The starting design is an antibody Fv set against a bacterial pyrimidine/purine nucleoside phosphorylase. Structures and effects on binding are all computed estimates, and none has been measured.

Target: MSEPTSTYANVTLDPRANVYFDGKCVSHNFHLADGTRKSAGVILPATLNFGTVAPEVMELHSGACRVRLAGGEDWTSYGAGDSFSVPGDSSFDIEVTEAVSYVCHYG

Starting design: VH: EVKLEESGGGLVQPGGSMKLSCVASGFKVNKYNINWVRQSPEKGLEWVAEIASENYQEGTHYAESVKGRFTISRDDSKSSVYLQMNNLRPEDTGIYYCTRSADPQATYWGQGTLVTVSA VL: DIVLTQSPASLAVSLGQRATISCRASESLDFVGKSYLNWFQQKPGQPPKLLIYSAKSRASGVPARFSGSGSGTDFSLNIHPMEEDDIAMYFCQQMLSAFKTFGGGTKLEIK

Co-folded model of the target and the binder:
């Protein structure tokens, strides 16, 4: 078996949650030892729009959704083990059918 | 049709203040990231500030050269974005554009407004 | 801040020939398999216009004679065949960080 890993040891976790869309998405920021910021969160079943400033990669660990990037018409389905990239200064629509757990990586 | 129109530029002395306006039409200004970019013969194009769409937390960012002196803001009811510029310096002289960049296949720029900081 | 260095500062190219403009970044613009570099065209008296995003992708309505290449720290904009309409300034821009920096520009003329 390959060793998929999403375990983060010895991080600085911000205990204050980021709460979006009346609780439909909740996340926490954390920092690696080298100062790299990431966030981990959950998106509940809903159709939502998220904006970006720096580029982001959404790494999915559970659930099911489809995503449409700004400027495009096509929806792409994603689930556990998948990831998708979003440009900076942009946005994406996400339709979640089964609650998604994720880690967000920032450029 | 998407349009951005800047206004409020002019001549100002060093240390003075000025407020630029960017009026948007053809889209909801709160749904997109809006940036100010300035251009001068000496420095070329230089990003100044950004106000992010409403769906992004902590949505303002500034170039180091203007941080603490400039403030970007948005009034959704007037379809406008503003740049308040305080403690102006000669190096702030240039044409100031507002831009929209939420579609990686296209960006939109206004025609710009000239700011001249000179004694 | 990421510094972008364009070369040459000025370039004259015969109609129908190839123009090549380079942009070098002080650090890699790659993030998870993508390069976050844009190219803009600016004609006199006009604001800049996006030509290329993500190093290689043409923006909407941009003719196929414009192409971008490169990754990491080294990028190029190619214009082939050169047409009179292509006389302009060209700027690269990085979008890897919130602090979006531009190159110094390249003036492109007909020889």

Numbering is sequential along each chain. Binder residues are marked HC (heavy chain) or LC (light chain), and unmarked residues are the target's.

The Fv gathers around Asp89, which hydrogen-bonds with HC Asn33 and HC Asn35, forms a salt bridge with LC Lys100, and lies against HC Ser101 and near HC Glu50. CDR-H2 covers Tyr20, Phe21, Asn49 and Val53, while LC Phe31 rests across Pro55 to Val57 and His105 to Gly107. Each design is compared with the parent, the best one so far.

One would expect the first design, HC Ser53 to Arg, to bind more tightly than the parent. The serine only grazes Gly51. Arginine lies along Asn49, Phe50 and Gly51 and hydrogen-bonds to Asn49, including its backbone, taking over from HC Asn55. Its length and polar tip seem to suit this strand, and the change is kept.

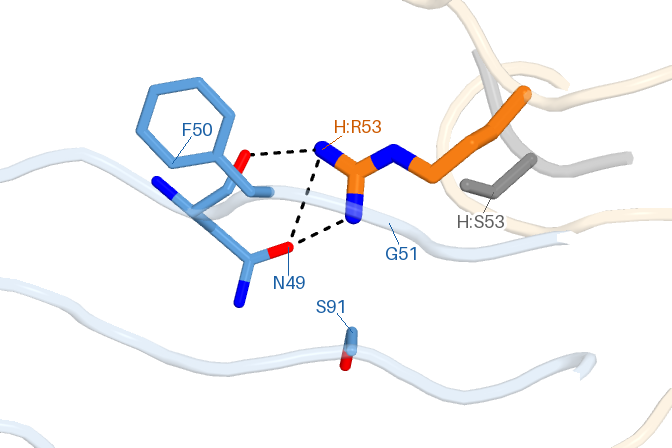
HC Ser53 to Arg beside Asn49, Phe50 and Gly51, with the old side chain gray, the new one orange and target residues blue. Only one of the repeated predictions is pictured each time, with dashes for its possible hydrogen bonds; some don't hold up in repeat predictions, and the text doesn't count them.

Regarding HC Glu50 to Arg, HC Ala102 to Phe and HC Gln105 to Thr: predicted binding is tighter. HC Arg50 keeps the packing on Val53 and replaces a like charge near Asp89 with a salt bridge. HC Phe102 packs on Pro87 and Ser90, its backbone bonding to Asp89 and Ser90, and HC Thr105 settles on Gly71. The charge reversal is an appealing explanation, but is not isolated. All three carry forward.

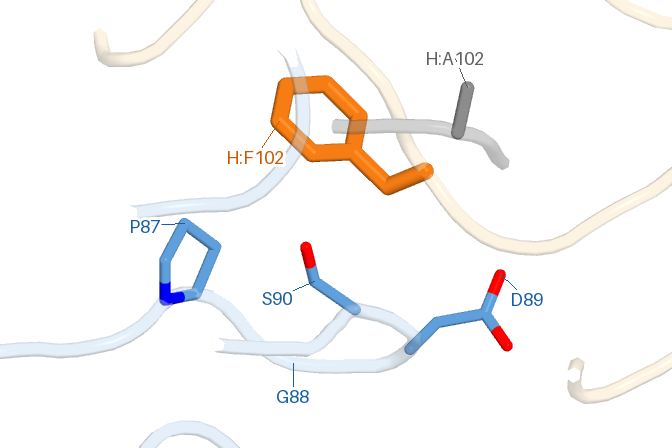
HC Ala102 to Phe near Pro87, Asp89 and Ser90, with the old binder laid onto the new pose.

For HC Phe102 to Asn, LC Tyr36 to Arg and LC Leu96 to Lys, the computed change in binding is a large decrease. HC Asn102 loses the packing and backbone bonds of the phenylalanine. LC Arg36 keeps Pro55 but gives up Pro87, perhaps because a ring fits prolines better. LC Lys96 remains peripheral, like the leucine. The parent stays.

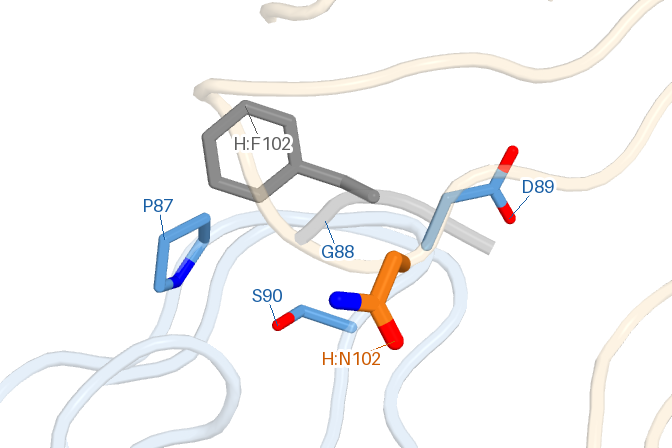
HC Phe102 to Asn beside Pro87, Gly88, Asp89 and Ser90.

With HC Asn33 to Asp, HC Pro104 to Asn and LC Phe31 to Leu, one would expect far weaker binding. No reliable pose emerges, so only the parent's contacts offer clues. HC Asp33 would put a negative charge where asparagine bonds to Asp89, and LC Leu31 would remove a broadly packed ring. HC Pro104 has little contact to lose.

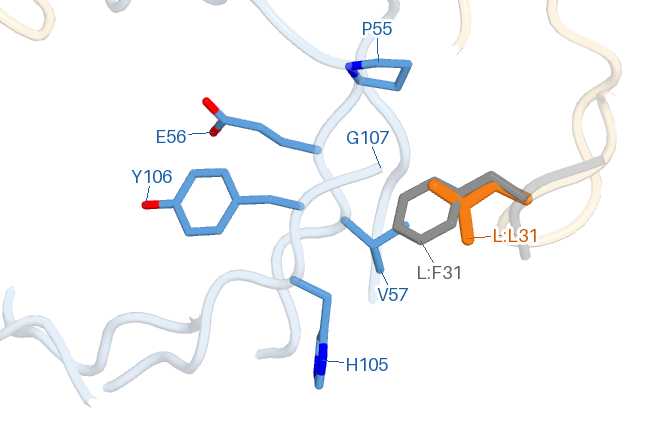
LC Phe31 to Leu laid onto the parent's pose, by Pro55 to Val57 and His105 to Gly107.

As for HC Asn55 to Gln, LC Tyr36 to Asn and LC Met95 to Glu, the design is predicted to bind much more loosely, and its placement is uncertain. In the parent, HC Asn55 just brushes Tyr20, LC Tyr36 packs on Pro55 and Pro87, and LC Met95 packs on Gly88. Losing the ring and adding an acid near Asp89 are both plausible costs.

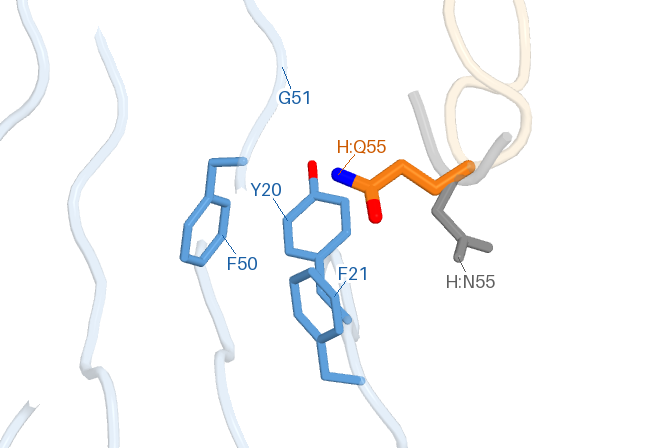
HC Asn55 to Gln laid onto the parent's pose, near Tyr20, Phe21 and Gly51.

The modelled effect of HC Asn55 to Gly, HC Asp103 to His and LC Tyr36 to Asn is a steep drop in binding. HC Gly55 still skims Tyr20, and HC His103 gains packing on Gly71. LC Asn36, however, loses Pro87 and hardly reaches Pro55. Nearby, LC Lys34 leaves Ser85 and HC Phe102 leaves Ser90, suggesting that this whole side loosens.

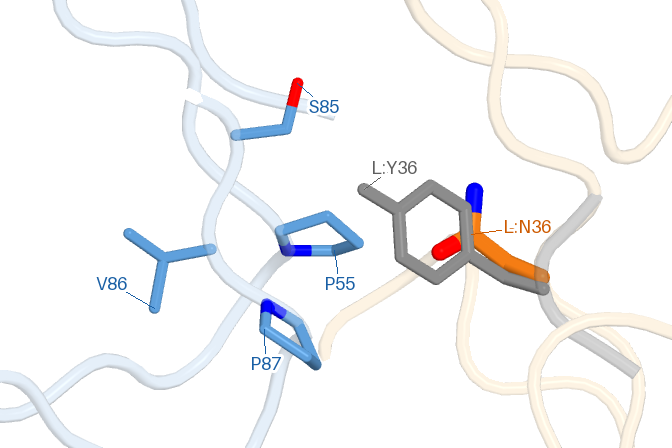
LC Tyr36 to Asn beside Pro55, Ser85 and Pro87.

A design with HC Asn33 to Tyr, HC Ser101 to Asp and LC Val32 to Asp would be expected to bind far more weakly. It has no dependable pose. Tyrosine may be too large to bridge the Thr52 backbone and Asp89 as HC Asn33 does. The aspartates put charge where HC Ser101 meets the acidic Asp89 and LC Val32 meets the nonpolar Val57.

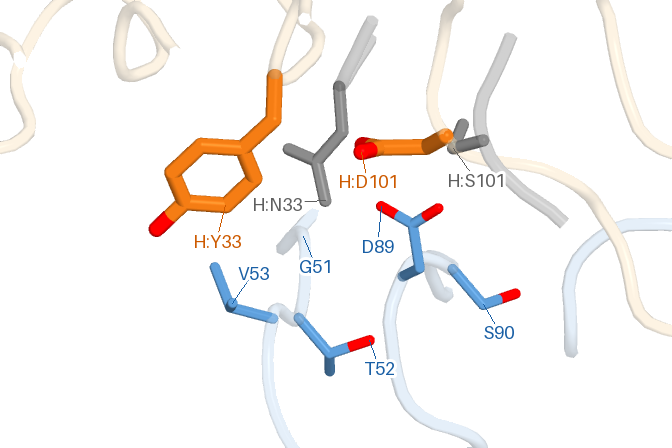
HC Asn33 to Tyr and HC Ser101 to Asp, near Thr52, Val53 and Asp89.

On HC Asn33 to Asp, LC Tyr36 to Phe and LC Leu96 to Tyr: predicted binding is much looser, again without a trustworthy pose. LC Phe36 retains a ring for the two prolines, and LC Tyr96 adds bulk at a lightly touching position. Repulsion between HC Asp33 and Asp89 is a likely suspect, though the other changes may contribute.

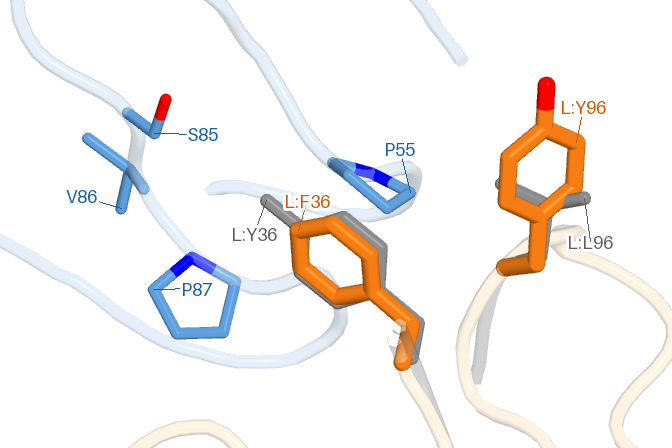
LC Tyr36 to Phe and LC Leu96 to Tyr laid onto the parent's pose, with Pro55, Ser85 and Pro87.

For HC Ser101 to Leu alone, computed binding falls sharply. Serine packs against Asp89, whereas the larger leucine scarcely meets it. The position apparently needs a small side chain that can sit close to the carboxylate.

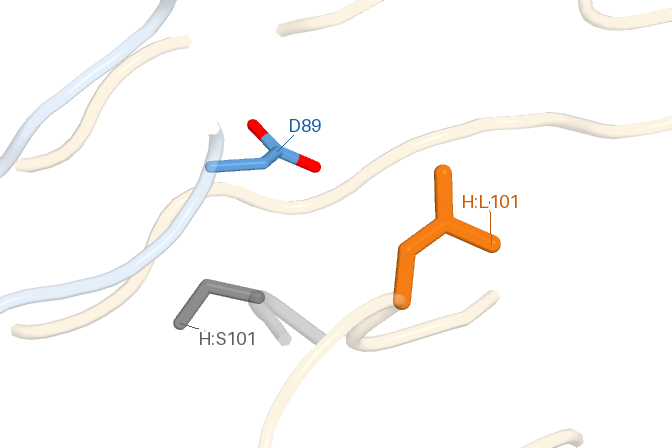
HC Ser101 to Leu beside Asp89, with the old binder laid onto the new pose.

One would expect HC Asn33 to Ala, HC Tyr56 to Phe and LC Phe31 to Gln to weaken binding greatly. The pose is unresolved. Alanine cannot make the side-chain hydrogen bonds of HC Asn33, and glutamine lacks the flat, nonpolar face of LC Phe31. HC Phe56 looks milder, since it could still pack on Val53.

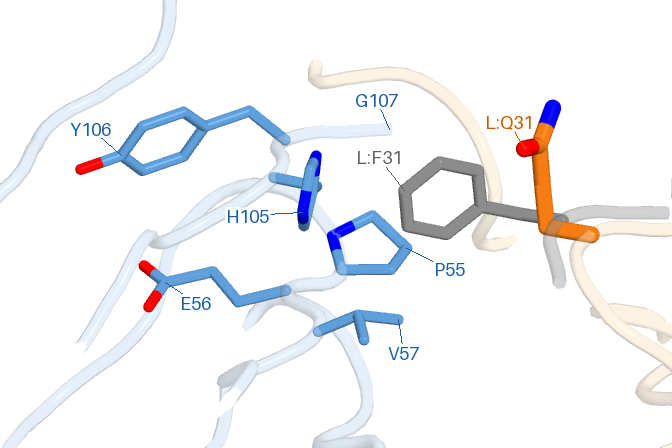
LC Phe31 to Gln laid onto the parent's pose, by Pro55 to Val57 and His105 to Gly107.

Regarding HC Arg50 to Gly, HC Phe102 to Ser and LC Lys34 to Thr: the prediction is looser binding. HC Gly50 gives up Val53 and the Asp89 salt bridge, HC Ser102 makes only glancing contacts, and LC Thr34 no longer holds Ser85. New hydrogen bonds from HC Tyr56 to Glu56 and HC Gln57 to Asn29 do not appear to compensate.

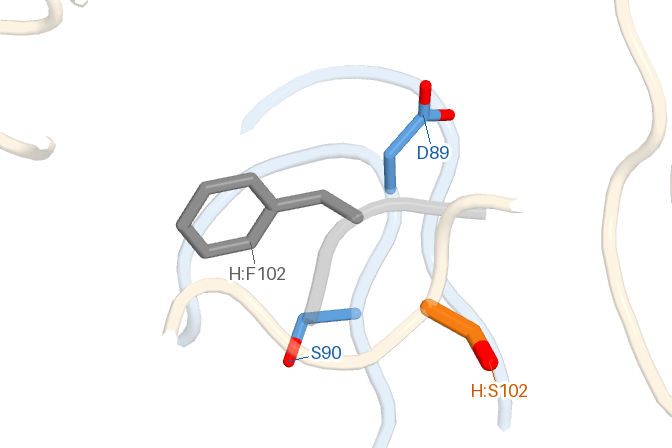
HC Phe102 to Ser near Asp89 and Ser90, with the old binder laid onto the new pose.

With HC Ser101 to Lys, HC Asp103 to His and LC Lys100 to His, the computed change in binding is a large decrease, and no convincing pose is found. HC Lys101 offers Asp89 a positive charge, but may be too long for the serine's place. LC His100, shorter and mostly neutral, is unlikely to preserve the salt bridge. HC Asp103 only skims Ala70 and Gly71 in the parent.

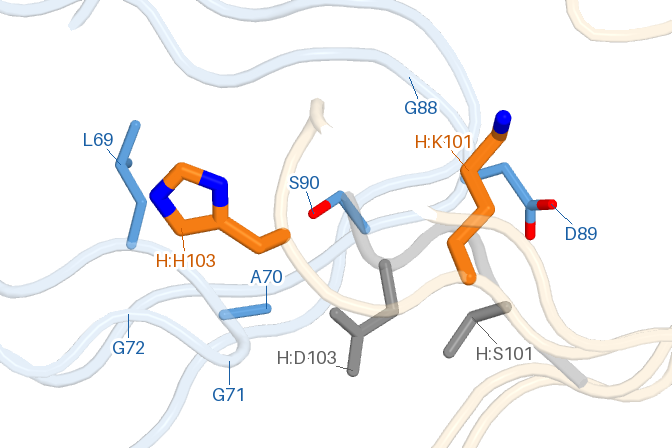
HC Asp103 to His and HC Ser101 to Lys, near Ala70, Gly71 and Asp89.

The design with HC Phe102 to Arg, LC Lys34 to Ser and LC Ala98 to Ile would be expected to bind much more weakly. LC Ile98 gains packing on Val53 and Ala54. Against that, HC Arg102 loses the phenylalanine's packing and backbone bonds, LC Ser34 hardly reaches Ser85, and HC Gln57 drops its bonds to Asn18 and Tyr20. The contacts do not single out a cause.

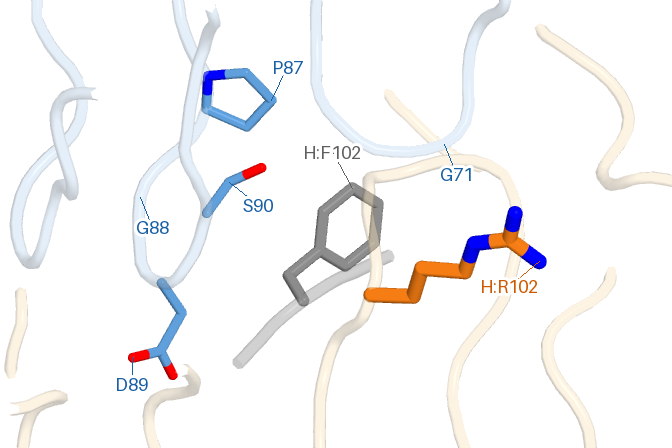
HC Phe102 to Arg near Gly71, Pro87, Asp89 and Ser90.

As for HC Arg100 to Ala, HC Asp103 to Leu and LC Lys100 to Tyr, modelled binding is far looser. HC Ala100 loses the arginine's faint contact with Asp89, and LC Tyr100 reduces a salt bridge to a neutral hydrogen bond. HC Leu103 packs on Pro87 as HC Phe102 leaves it. Removing two positive charges near Asp89 may be the main cost.

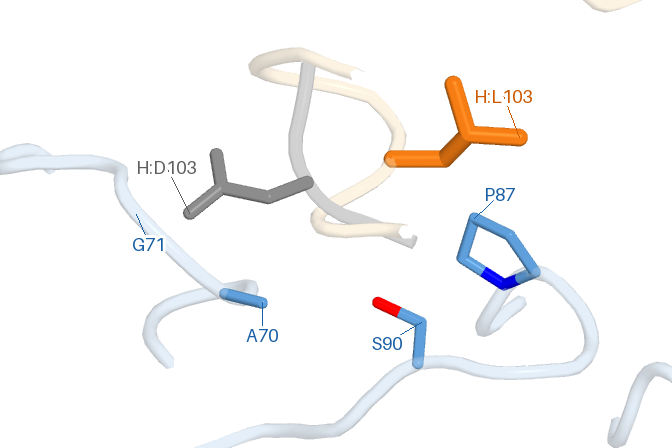
HC Asp103 to Leu among Ala70, Gly71, Pro87 and Ser90.

For HC Tyr56 to Pro, HC Phe102 to Gln and LC Leu96 to Val, the predicted change in binding is an increase. HC Pro56 trades Val53 for Tyr20 and Gly51, while HC Asn55 gains packing on Phe21 and a backbone-to-backbone bond with Gly51. Proline may help shape this loop. HC Gln102 packs on Ser91 and drops the phenylalanine's contacts, so those are evidently dispensable here. LC Val96 stays peripheral, and HC Arg50 adds packing on Asp89. All three are kept, with none separately credited.

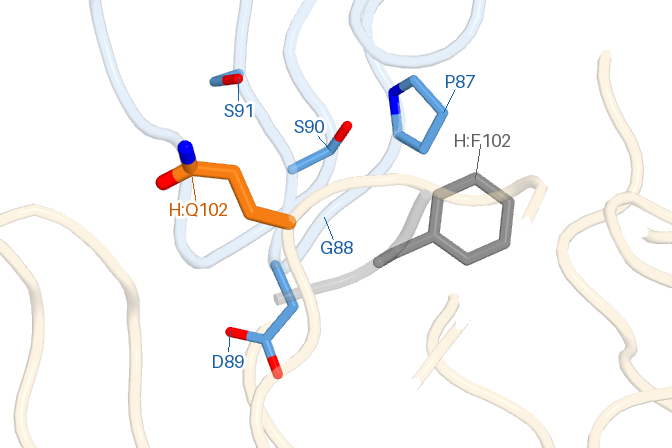
HC Phe102 to Gln beside Pro87, Asp89, Ser90 and Ser91.

This design is the best overall, with a confidently modelled interface and much tighter predicted binding than the start. It carries HC Arg50, HC Arg53, HC Pro56, HC Gln102, HC Thr105 and LC Val96.

Final design: VH: EVKLEESGGGLVQPGGSMKLSCVASGFKVNKYNINWVRQSPEKGLEWVARIARENPQEGTHYAESVKGRFTISRDDSKSSVYLQMNNLRPEDTGIYYCTRSQDPTATYWGQGTLVTVSA VL: DIVLTQSPASLAVSLGQRATISCRASESLDFVGKSYLNWFQQKPGQPPKLLIYSAKSRASGVPARFSGSGSGTDFSLNIHPMEEDDIAMYFCQQMVSAFKTFGGGTKLEIK

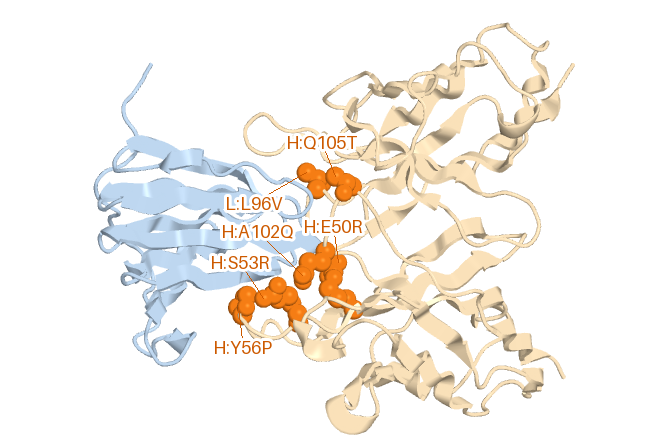
The final complex, with the target pale blue, the binder pale orange and side chains that differ from the start as orange spheres.

The predictions favor surrounding Asp89 with positive charges at HC Arg50 and LC Lys100, neutral hydrogen-bond donors at HC Asn33 and HC Asn35, and a small side chain at HC Ser101. Along Asn49 to Gly51 they favor the long, polar HC Arg53, with HC Pro56 compatible beside it. Rings at LC Phe31 and LC Tyr36 appear to suit the surfaces around Pro55 and Pro87. HC position 102 is less settled, since phenylalanine and glutamine both appear in improved designs.

The predictions argue against adding acids near Asp89, removing its positive partners, enlarging HC Ser101 or replacing the light-chain rings with non-aromatic side chains. Only HC Ser53 to Arg and HC Ser101 to Leu are tested alone, so the other preferences are inferred from combined changes.